Biochemist: Which surface does this antibody Fv cover? Its target is a DUF7660 domain-containing protein from Ornithobacterium rhinotracheale.

Target: MKTDNIYEFAKKVTSKQDFIQFLTFLIDDYKNKNDWVNDTIDLFLDGMMGYIQDSLTDEISWKNLTEIFLAAKVYE

Starting design: VH: EVQLVESGGGLVKPGGSLRLSCAASGYSLDKRHVHWVRQAPGKGLEWIGYIFALLGSAHYNEKFKTRFTISVDKAKNSAYLQMNSLRAEDTAVYYCTRALGYTSAFGYWGQGTLVTVSS VL: DIQMTQSPSSLSASVGDRVTITCRASEDISDWLAWYQQKPGKVPKLLIYDADSLQTGVPSRFSGTGSGTDYTLTISSLQPEDVATYFCQQGYSLPYTFGQGTKLEIK

Predicted structure:
Amino acid sequence: MKTDNIYEFAKKVTSKQDFIQFLTFLIDDYKNKNDWVNDTIDLFLDGMMGYIQDSLTDEISWKNLTEIFLAAKVYE
Amino acid sequence: EVQLVESGGGLVKPGGSLRLSCAASGYSLDKRHVHWVRQAPGKGLEWIGYIFALLGSAHYNEKFKTRFTISVDKAKNSAYLQMNSLRAEDTAVYYCTRALGYTSAFGYWGQGTLVTVSS
Amino acid sequence: DIQMTQSPSSLSASVGDRVTITCRASEDISDWLAWYQQKPGKVPKLLIYDADSLQTGVPSRFSGTGSGTDYTLTISSLQPEDVATYFCQQGYSLPYTFGQGTKLEIK
């Protein structure tokens, strides 16, 4: 499956298989894009923590996990 | 420097609609939640909800969920509060806000915009 | 929803007095507590975050204490410019909620 917009794909994630495909796209996004603000593992984890603290995260779903990972790219 | 500027307030009749704007500068809305908070005259503060522009995801205080919609225009770095079916009790100053760091405490406030709902 | 109850609703004090304002949460909020000052005709201003951390530019006569469900804002020596309404706010869970406010006046 091919996507030019990882954010549009993320809206459709509901299953384990969707999330695995999302991770494939996220890996390519990291390798090929210049819009990563949090581009080291420590910055990414810090952004992840900040987003979770600011959001409603009472339950974990494949969709919520996708949103956390996308936010972690840029959340400051 | 981070700045938030609200606009679009005014007088509206009960049952009417109004859209408020929050123009952000000094940072990208893609990087942080932006919140709406209101204050009725002489009263306390009430959290309405937030939007995270990157994902286009909004969350609402249940009290407002059916009548108010938060949206964003990334190109203008602006958030909006669409208010429908307005009532007299919706008369308030409306603020957009942003948290200080990861504290869940609102360190950045706009000047507010007054909405008056009156016959 | 977590209810925030402030005490007192209003008070009058003299310049130089020690003033305390309390805030009680309906459940444990783990120090996710902020205090705001709102002077007449002005927007709210953050004073204290994380229960006891002083925001940059806030005078050191302001301090916060407390834990669990019970929190206190203290003004060690009241000044004329401290006339305002003070609000607490929990940031522990959504919806974020505010106390009803405490109006502080000078005698």

Structural biologist: It covers a patch of helices and loops, including the target's C-terminal end. Every structure and outcome here is a prediction, unsupported by experiment. Binder residues carry H: or L: for the heavy or light chain, and target residues have no prefix. Numbering runs sequentially along each chain, without an antibody scheme. Each round is compared with the template, the best design so far.

Biochemist: What does H:Y50->W do in round one?

Structural biologist: The CDR-H2 tyrosine hydrogen-bonds to the L56 backbone. Tryptophan is predicted to be tolerated, with no gain, so the template stays. It loses that bond but rests against S55, which may compensate.

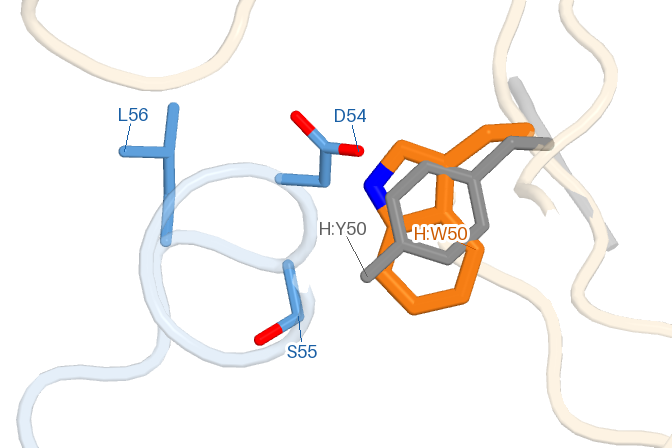
H:Y50->W beside D54, S55 and L56, with the old side chain gray, the new one orange and target residues blue. Dashes in these pictures mark polar contacts in a single prediction; the description keeps to bonds found in a majority of the models.

Biochemist: What about H:L55->I with H:S104->I?

Structural biologist: H:L55 lies against Y51, E67 and L70, while H:S104 in CDR-H3 grazes Q53 and D54. The pair is predicted to be severely damaging. No reliable binding arrangement emerges, and I cannot separate the two effects.

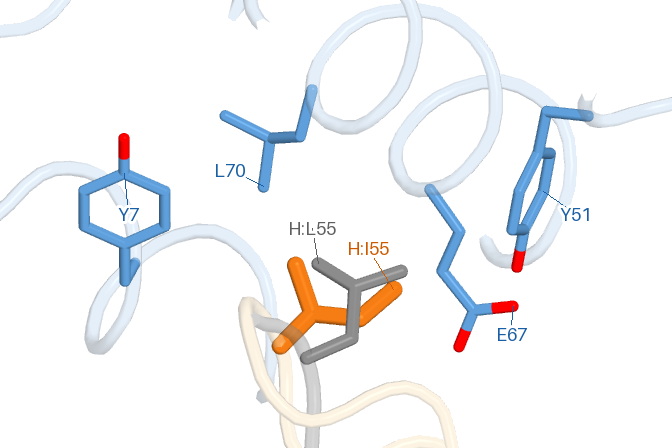
H:L55->I with Y7, Y51, E67 and L70.

Biochemist: Round three combines H:L54->A and H:Y102->R.

Structural biologist: H:L54 touches Y7 and V74, and H:Y102 covers D46, G50, Y75 and E76. Predicted affinity holds about level, and neither change is kept. Arginine adds a salt bridge to D46 and backbone hydrogen bonds, while alanine hardly reaches its neighbors, so a gain may be cancelling a loss.

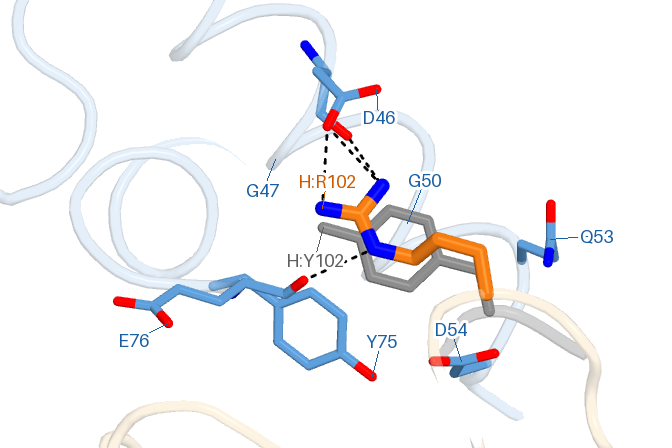
H:Y102->R among D46, G50, Q53, Y75 and E76.

Biochemist: And H:K31->R with L:L94->Y?

Structural biologist: The CDR-H1 lysine forms a salt bridge and a backbone hydrogen bond with E76, and the CDR-L3 leucine touches L56. The pair is computed to be favorable and becomes the template. Arginine gives up the salt bridge but reaches V37 and V74, bonding to the latter's backbone. Tyrosine spans D54 through L56 and bonds to the D54 backbone. Either residue's wider reach could explain the gain.

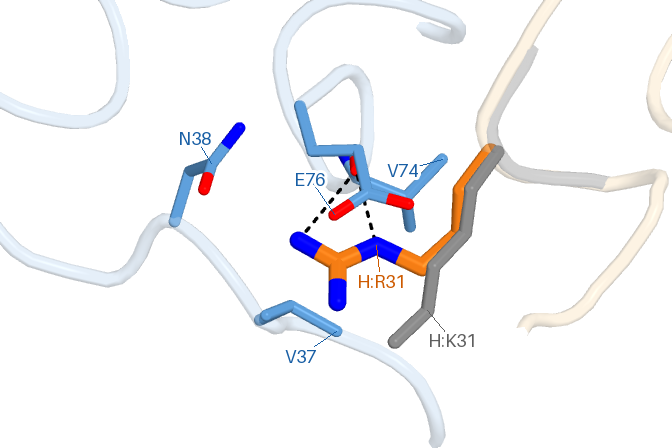
H:K31->R near V37, N38, V74 and E76.

Biochemist: How do H:R32->W and H:F52->V fare?

Structural biologist: H:R32 pairs with the charge of D54 and contacts Y75 and E76, while H:F52 sits against Y51, A71 and Y75. Predicted affinity falls steeply, leaving no dependable model of the complex. Losing the salt bridge, the aromatic packing or both may be responsible.

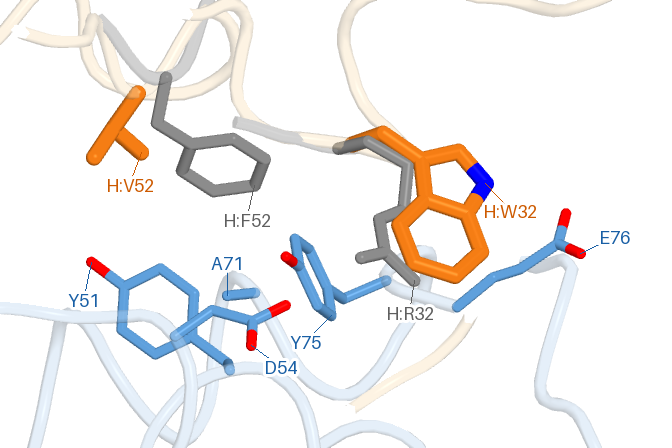
H:R32->W and H:F52->V with Y51, D54, A71, Y75 and E76.

Biochemist: Round six is H:L54->F.

Structural biologist: In this template the leucine leans on Y7. Phenylalanine is predicted to be tolerated but is not adopted. It also reaches D35, L70 and V74, perhaps offset by H:R31 losing its packing against V74 and H:H33 its bond to Y75.

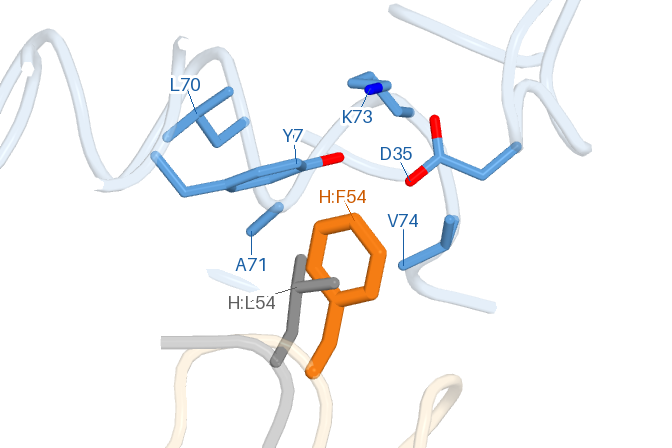
H:L54->F beside Y7, D35, L70 and V74.

Biochemist: What happens with H:S104->V?

Structural biologist: The serine only brushes Q53. Valine is computed to be strongly unfavorable, and the binder cannot be placed with confidence. Target contacts do not explain this; possibly a branched side chain disturbs the loop.

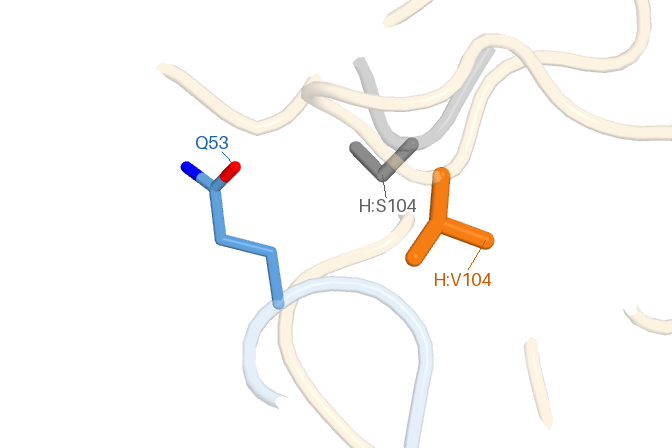
H:S104->V next to Q53.

Biochemist: And H:D30->T with L:Y94->S?

Structural biologist: H:D30 skims V74, while L:Y94 lies along D54 through L56. The design is about equal by the score, so the template stands. Threonine remains peripheral, and serine keeps only L56. New contacts from H:W47 and L:Y96 to L56 may make up the difference.

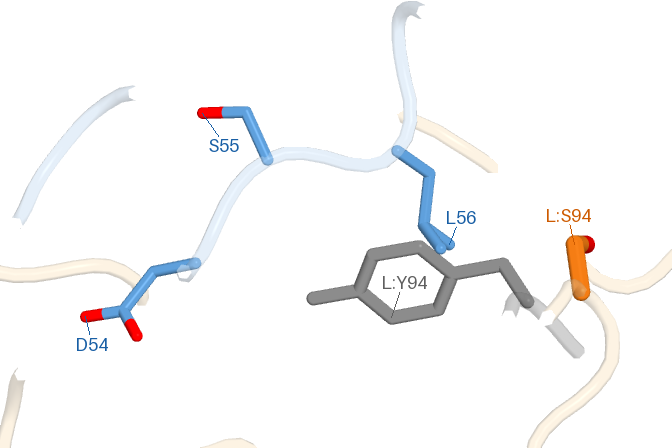
L:Y94->S alongside D54, S55 and L56.

Biochemist: Round nine brings H:H33->L.

Structural biologist: This CDR-H1 histidine touches Y51, D54 and Y75, and hydrogen-bonds to S55, Y75 and the D54 backbone. Predicted affinity rises, and leucine joins the template. It packs against D54 and Y75 without those bonds, while H:L54 regains V74. Perhaps the bonds did not repay the cost of burying a polar ring.

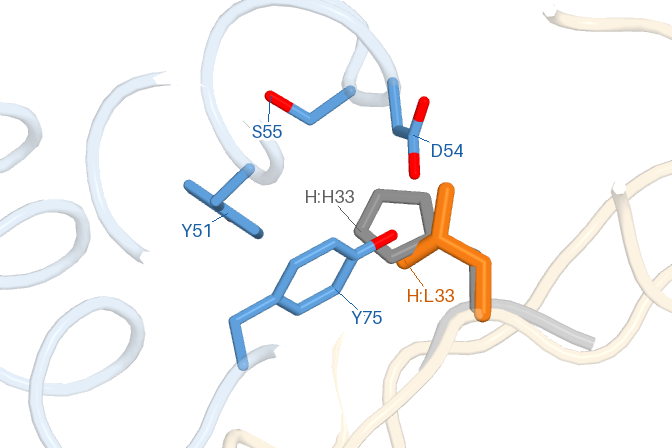
H:H33->L among Y51, D54, S55 and Y75.

Biochemist: What does H:Y102->R do alone?

Structural biologist: Here the tyrosine bonds to D46 and also touches M49, G50, Y75 and E76. The change is predicted to be advantageous and is kept. Arginine forms a salt bridge with D46, bonds to the D46 and E76 backbones, and meets Q53 through its own backbone. H:R98 also gains a salt bridge to E76. Positive charge probably suits this acidic patch.

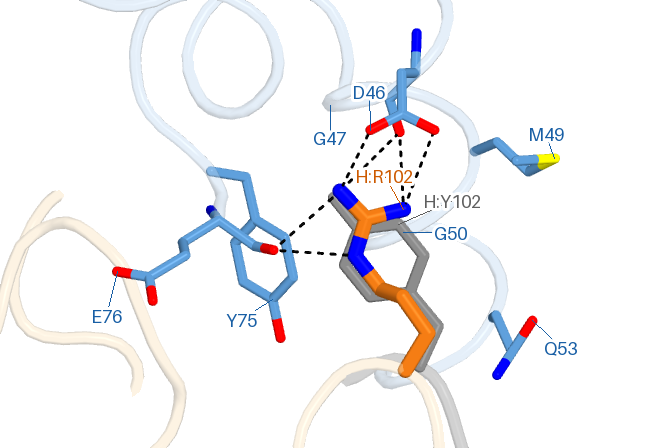
H:Y102->R with D46, M49, G50, Q53 and E76.

Biochemist: Round eleven pairs H:Y50->F with H:R102->Y.

Structural biologist: H:Y50 holds the L56 backbone, and H:R102 has the network just described. This design is far inferior by the score. Phenylalanine, lacking the hydroxyl, shifts to S55, and H:H59 and L:Y94 also leave L56. Tyrosine still bonds to D46, but the salt bridges from H:R102 and H:R98 vanish. Both sites may contribute.

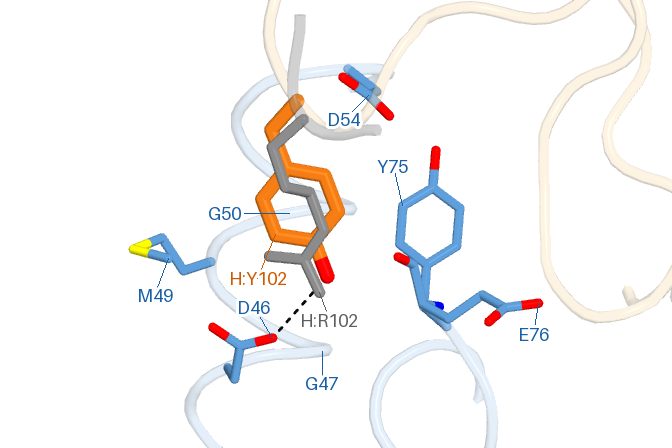
H:R102->Y near D46, M49, G50, Y75 and E76.

Biochemist: How about H:L55->T?

Structural biologist: The leucine rests on E67 and L70. Threonine is computed to be neutral and is not carried forward. It keeps both contacts and hydrogen-bonds to E67, possibly balanced by the loss of the H:R98 salt bridge.

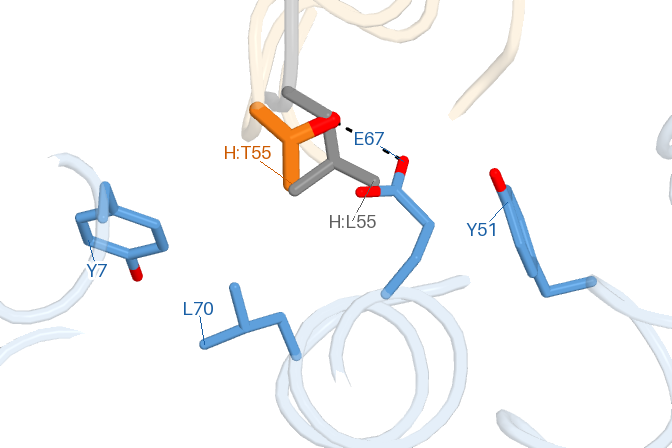
H:L55->T beside Y7, Y51, E67 and L70.

Biochemist: And H:R31->K?

Structural biologist: The arginine now touches V37, bonds to the V74 backbone and forms a salt bridge with E76. With lysine, predicted affinity falls. Its own E76 contacts survive, but the V37 contact, the V74 bond and the H:R98 salt bridge go. Arginine's broad guanidinium group seems to offer more than charge.

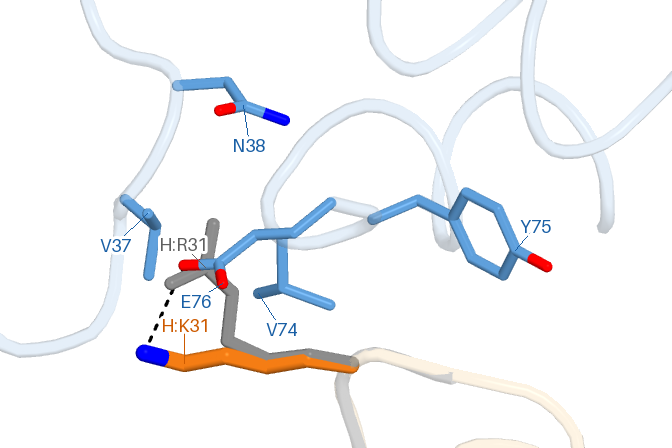
H:R31->K with V37, V74 and E76.

Biochemist: Round fourteen is H:A99->Y.

Structural biologist: This CDR-H3 alanine makes no lasting target contact. Predicted affinity hardly moves, so alanine stays. Tyrosine reaches D54, but H:R32 and H:R98 lose their salt bridges, which looks like an even trade.

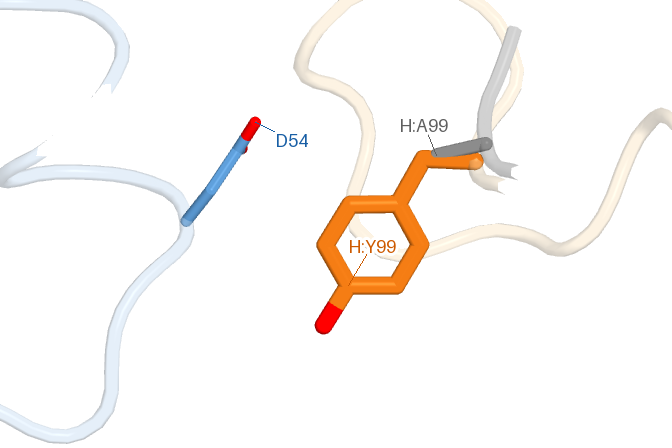
H:A99->Y next to D54.

Biochemist: What comes of H:S57->T with H:G101->R?

Structural biologist: Neither original residue engages the target consistently. The pair is superior by the score and becomes the template. H:R101 forms a salt bridge with D46 and bonds to the E76 backbone, though H:R31 loses its salt bridge. H:T57 merely grazes E67. Arginine is the likelier contributor, but no round isolates it.

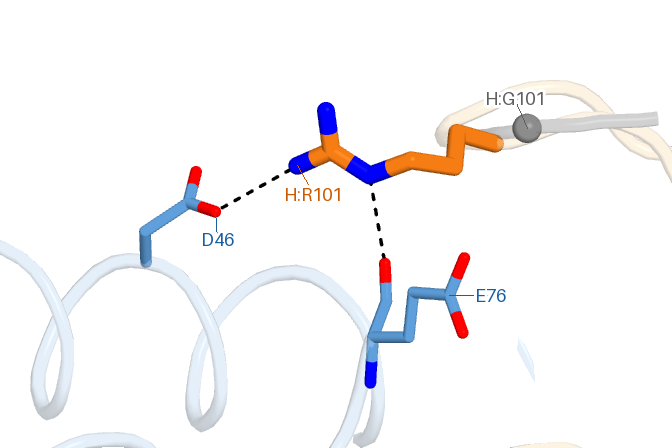
H:G101->R with D46 and E76.

Biochemist: And H:R102->G with H:S104->V?

Structural biologist: H:R102 engages D46, G50, Q53 and E76, while H:S104 has no stable partner on the target. Together the changes are predicted to be highly damaging. Glycine offers only a backbone bond to D54, and valine adds no contact. Losing arginine probably hurts, although valine alone is already costly in round seven.

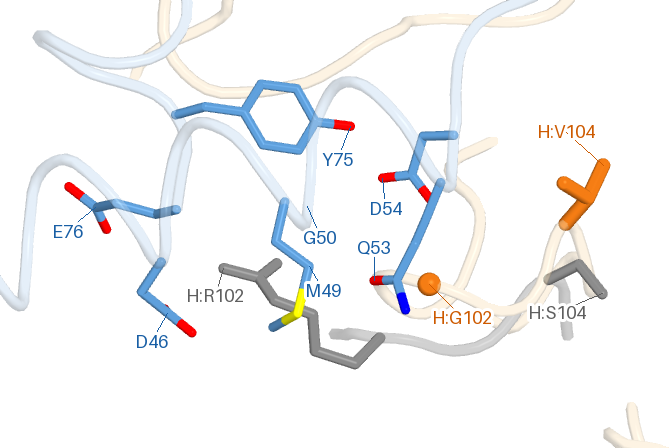
H:R102->G and H:S104->V near D46, G50, Q53, D54 and E76.

Biochemist: What about H:L54->F with H:S104->V?

Structural biologist: The leucine touches Y7 and V74, and the serine has no steady contact. The pair is computed to be unfavorable. Phenylalanine keeps both partners and valine gains none, while H:R31 loses its packing against V74. The earlier single changes make valine the stronger suspect.

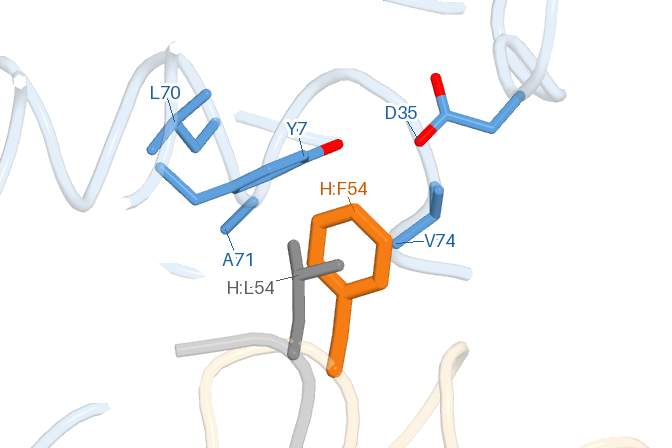
H:L54->F among Y7, D35, L70, A71 and V74.

Biochemist: Which design is best overall?

Structural biologist: The round-fifteen template, carrying H:K31->R, H:H33->L, H:S57->T, H:G101->R, H:Y102->R and L:L94->Y. It is far superior to the start by the score, and its interface is predicted with confidence.

Final design: VH: EVQLVESGGGLVKPGGSLRLSCAASGYSLDRRLVHWVRQAPGKGLEWIGYIFALLGTAHYNEKFKTRFTISVDKAKNSAYLQMNSLRAEDTAVYYCTRALRRTSAFGYWGQGTLVTVSS VL: DIQMTQSPSSLSASVGDRVTITCRASEDISDWLAWYQQKPGKVPKLLIYDADSLQTGVPSRFSGTGSGTDYTLTISSLQPEDVATYFCQQGYSYPYTFGQGTKLEIK

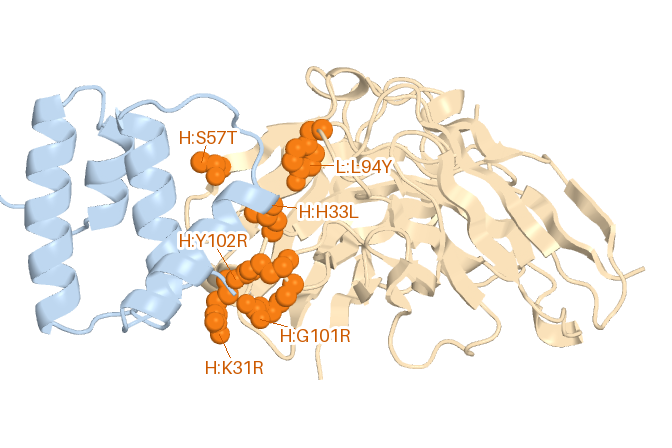
The whole final complex, with the target pale blue, the binder pale orange and side chains that differ from the start as orange spheres.

Biochemist: So what does this target want from a binder?

Structural biologist: The predictions favor arginines around its acidic residues, combining charge with hydrogen bonds to the backbone. H:R31 near E76 and H:R102 near D46 have the clearest support, with H:R98 and H:R101 alongside and H:R32 facing D54. They also favor leucine over histidine at H:33. The best design keeps aromatic H:F52 against Y51, A71 and Y75, and surrounds L56 with H:Y50, H:H59 and L:Y94.

There is some latitude: H:50 accepts tryptophan, H:54 phenylalanine and H:55 threonine, and L:94 accepts serine in a paired change. The predictions argue against giving up H:R102 or replacing H:R32 and H:F52 together. They also favor keeping the small serine at H:104, since every design with valine or isoleucine there loses ground, even though the serine scarcely meets the target.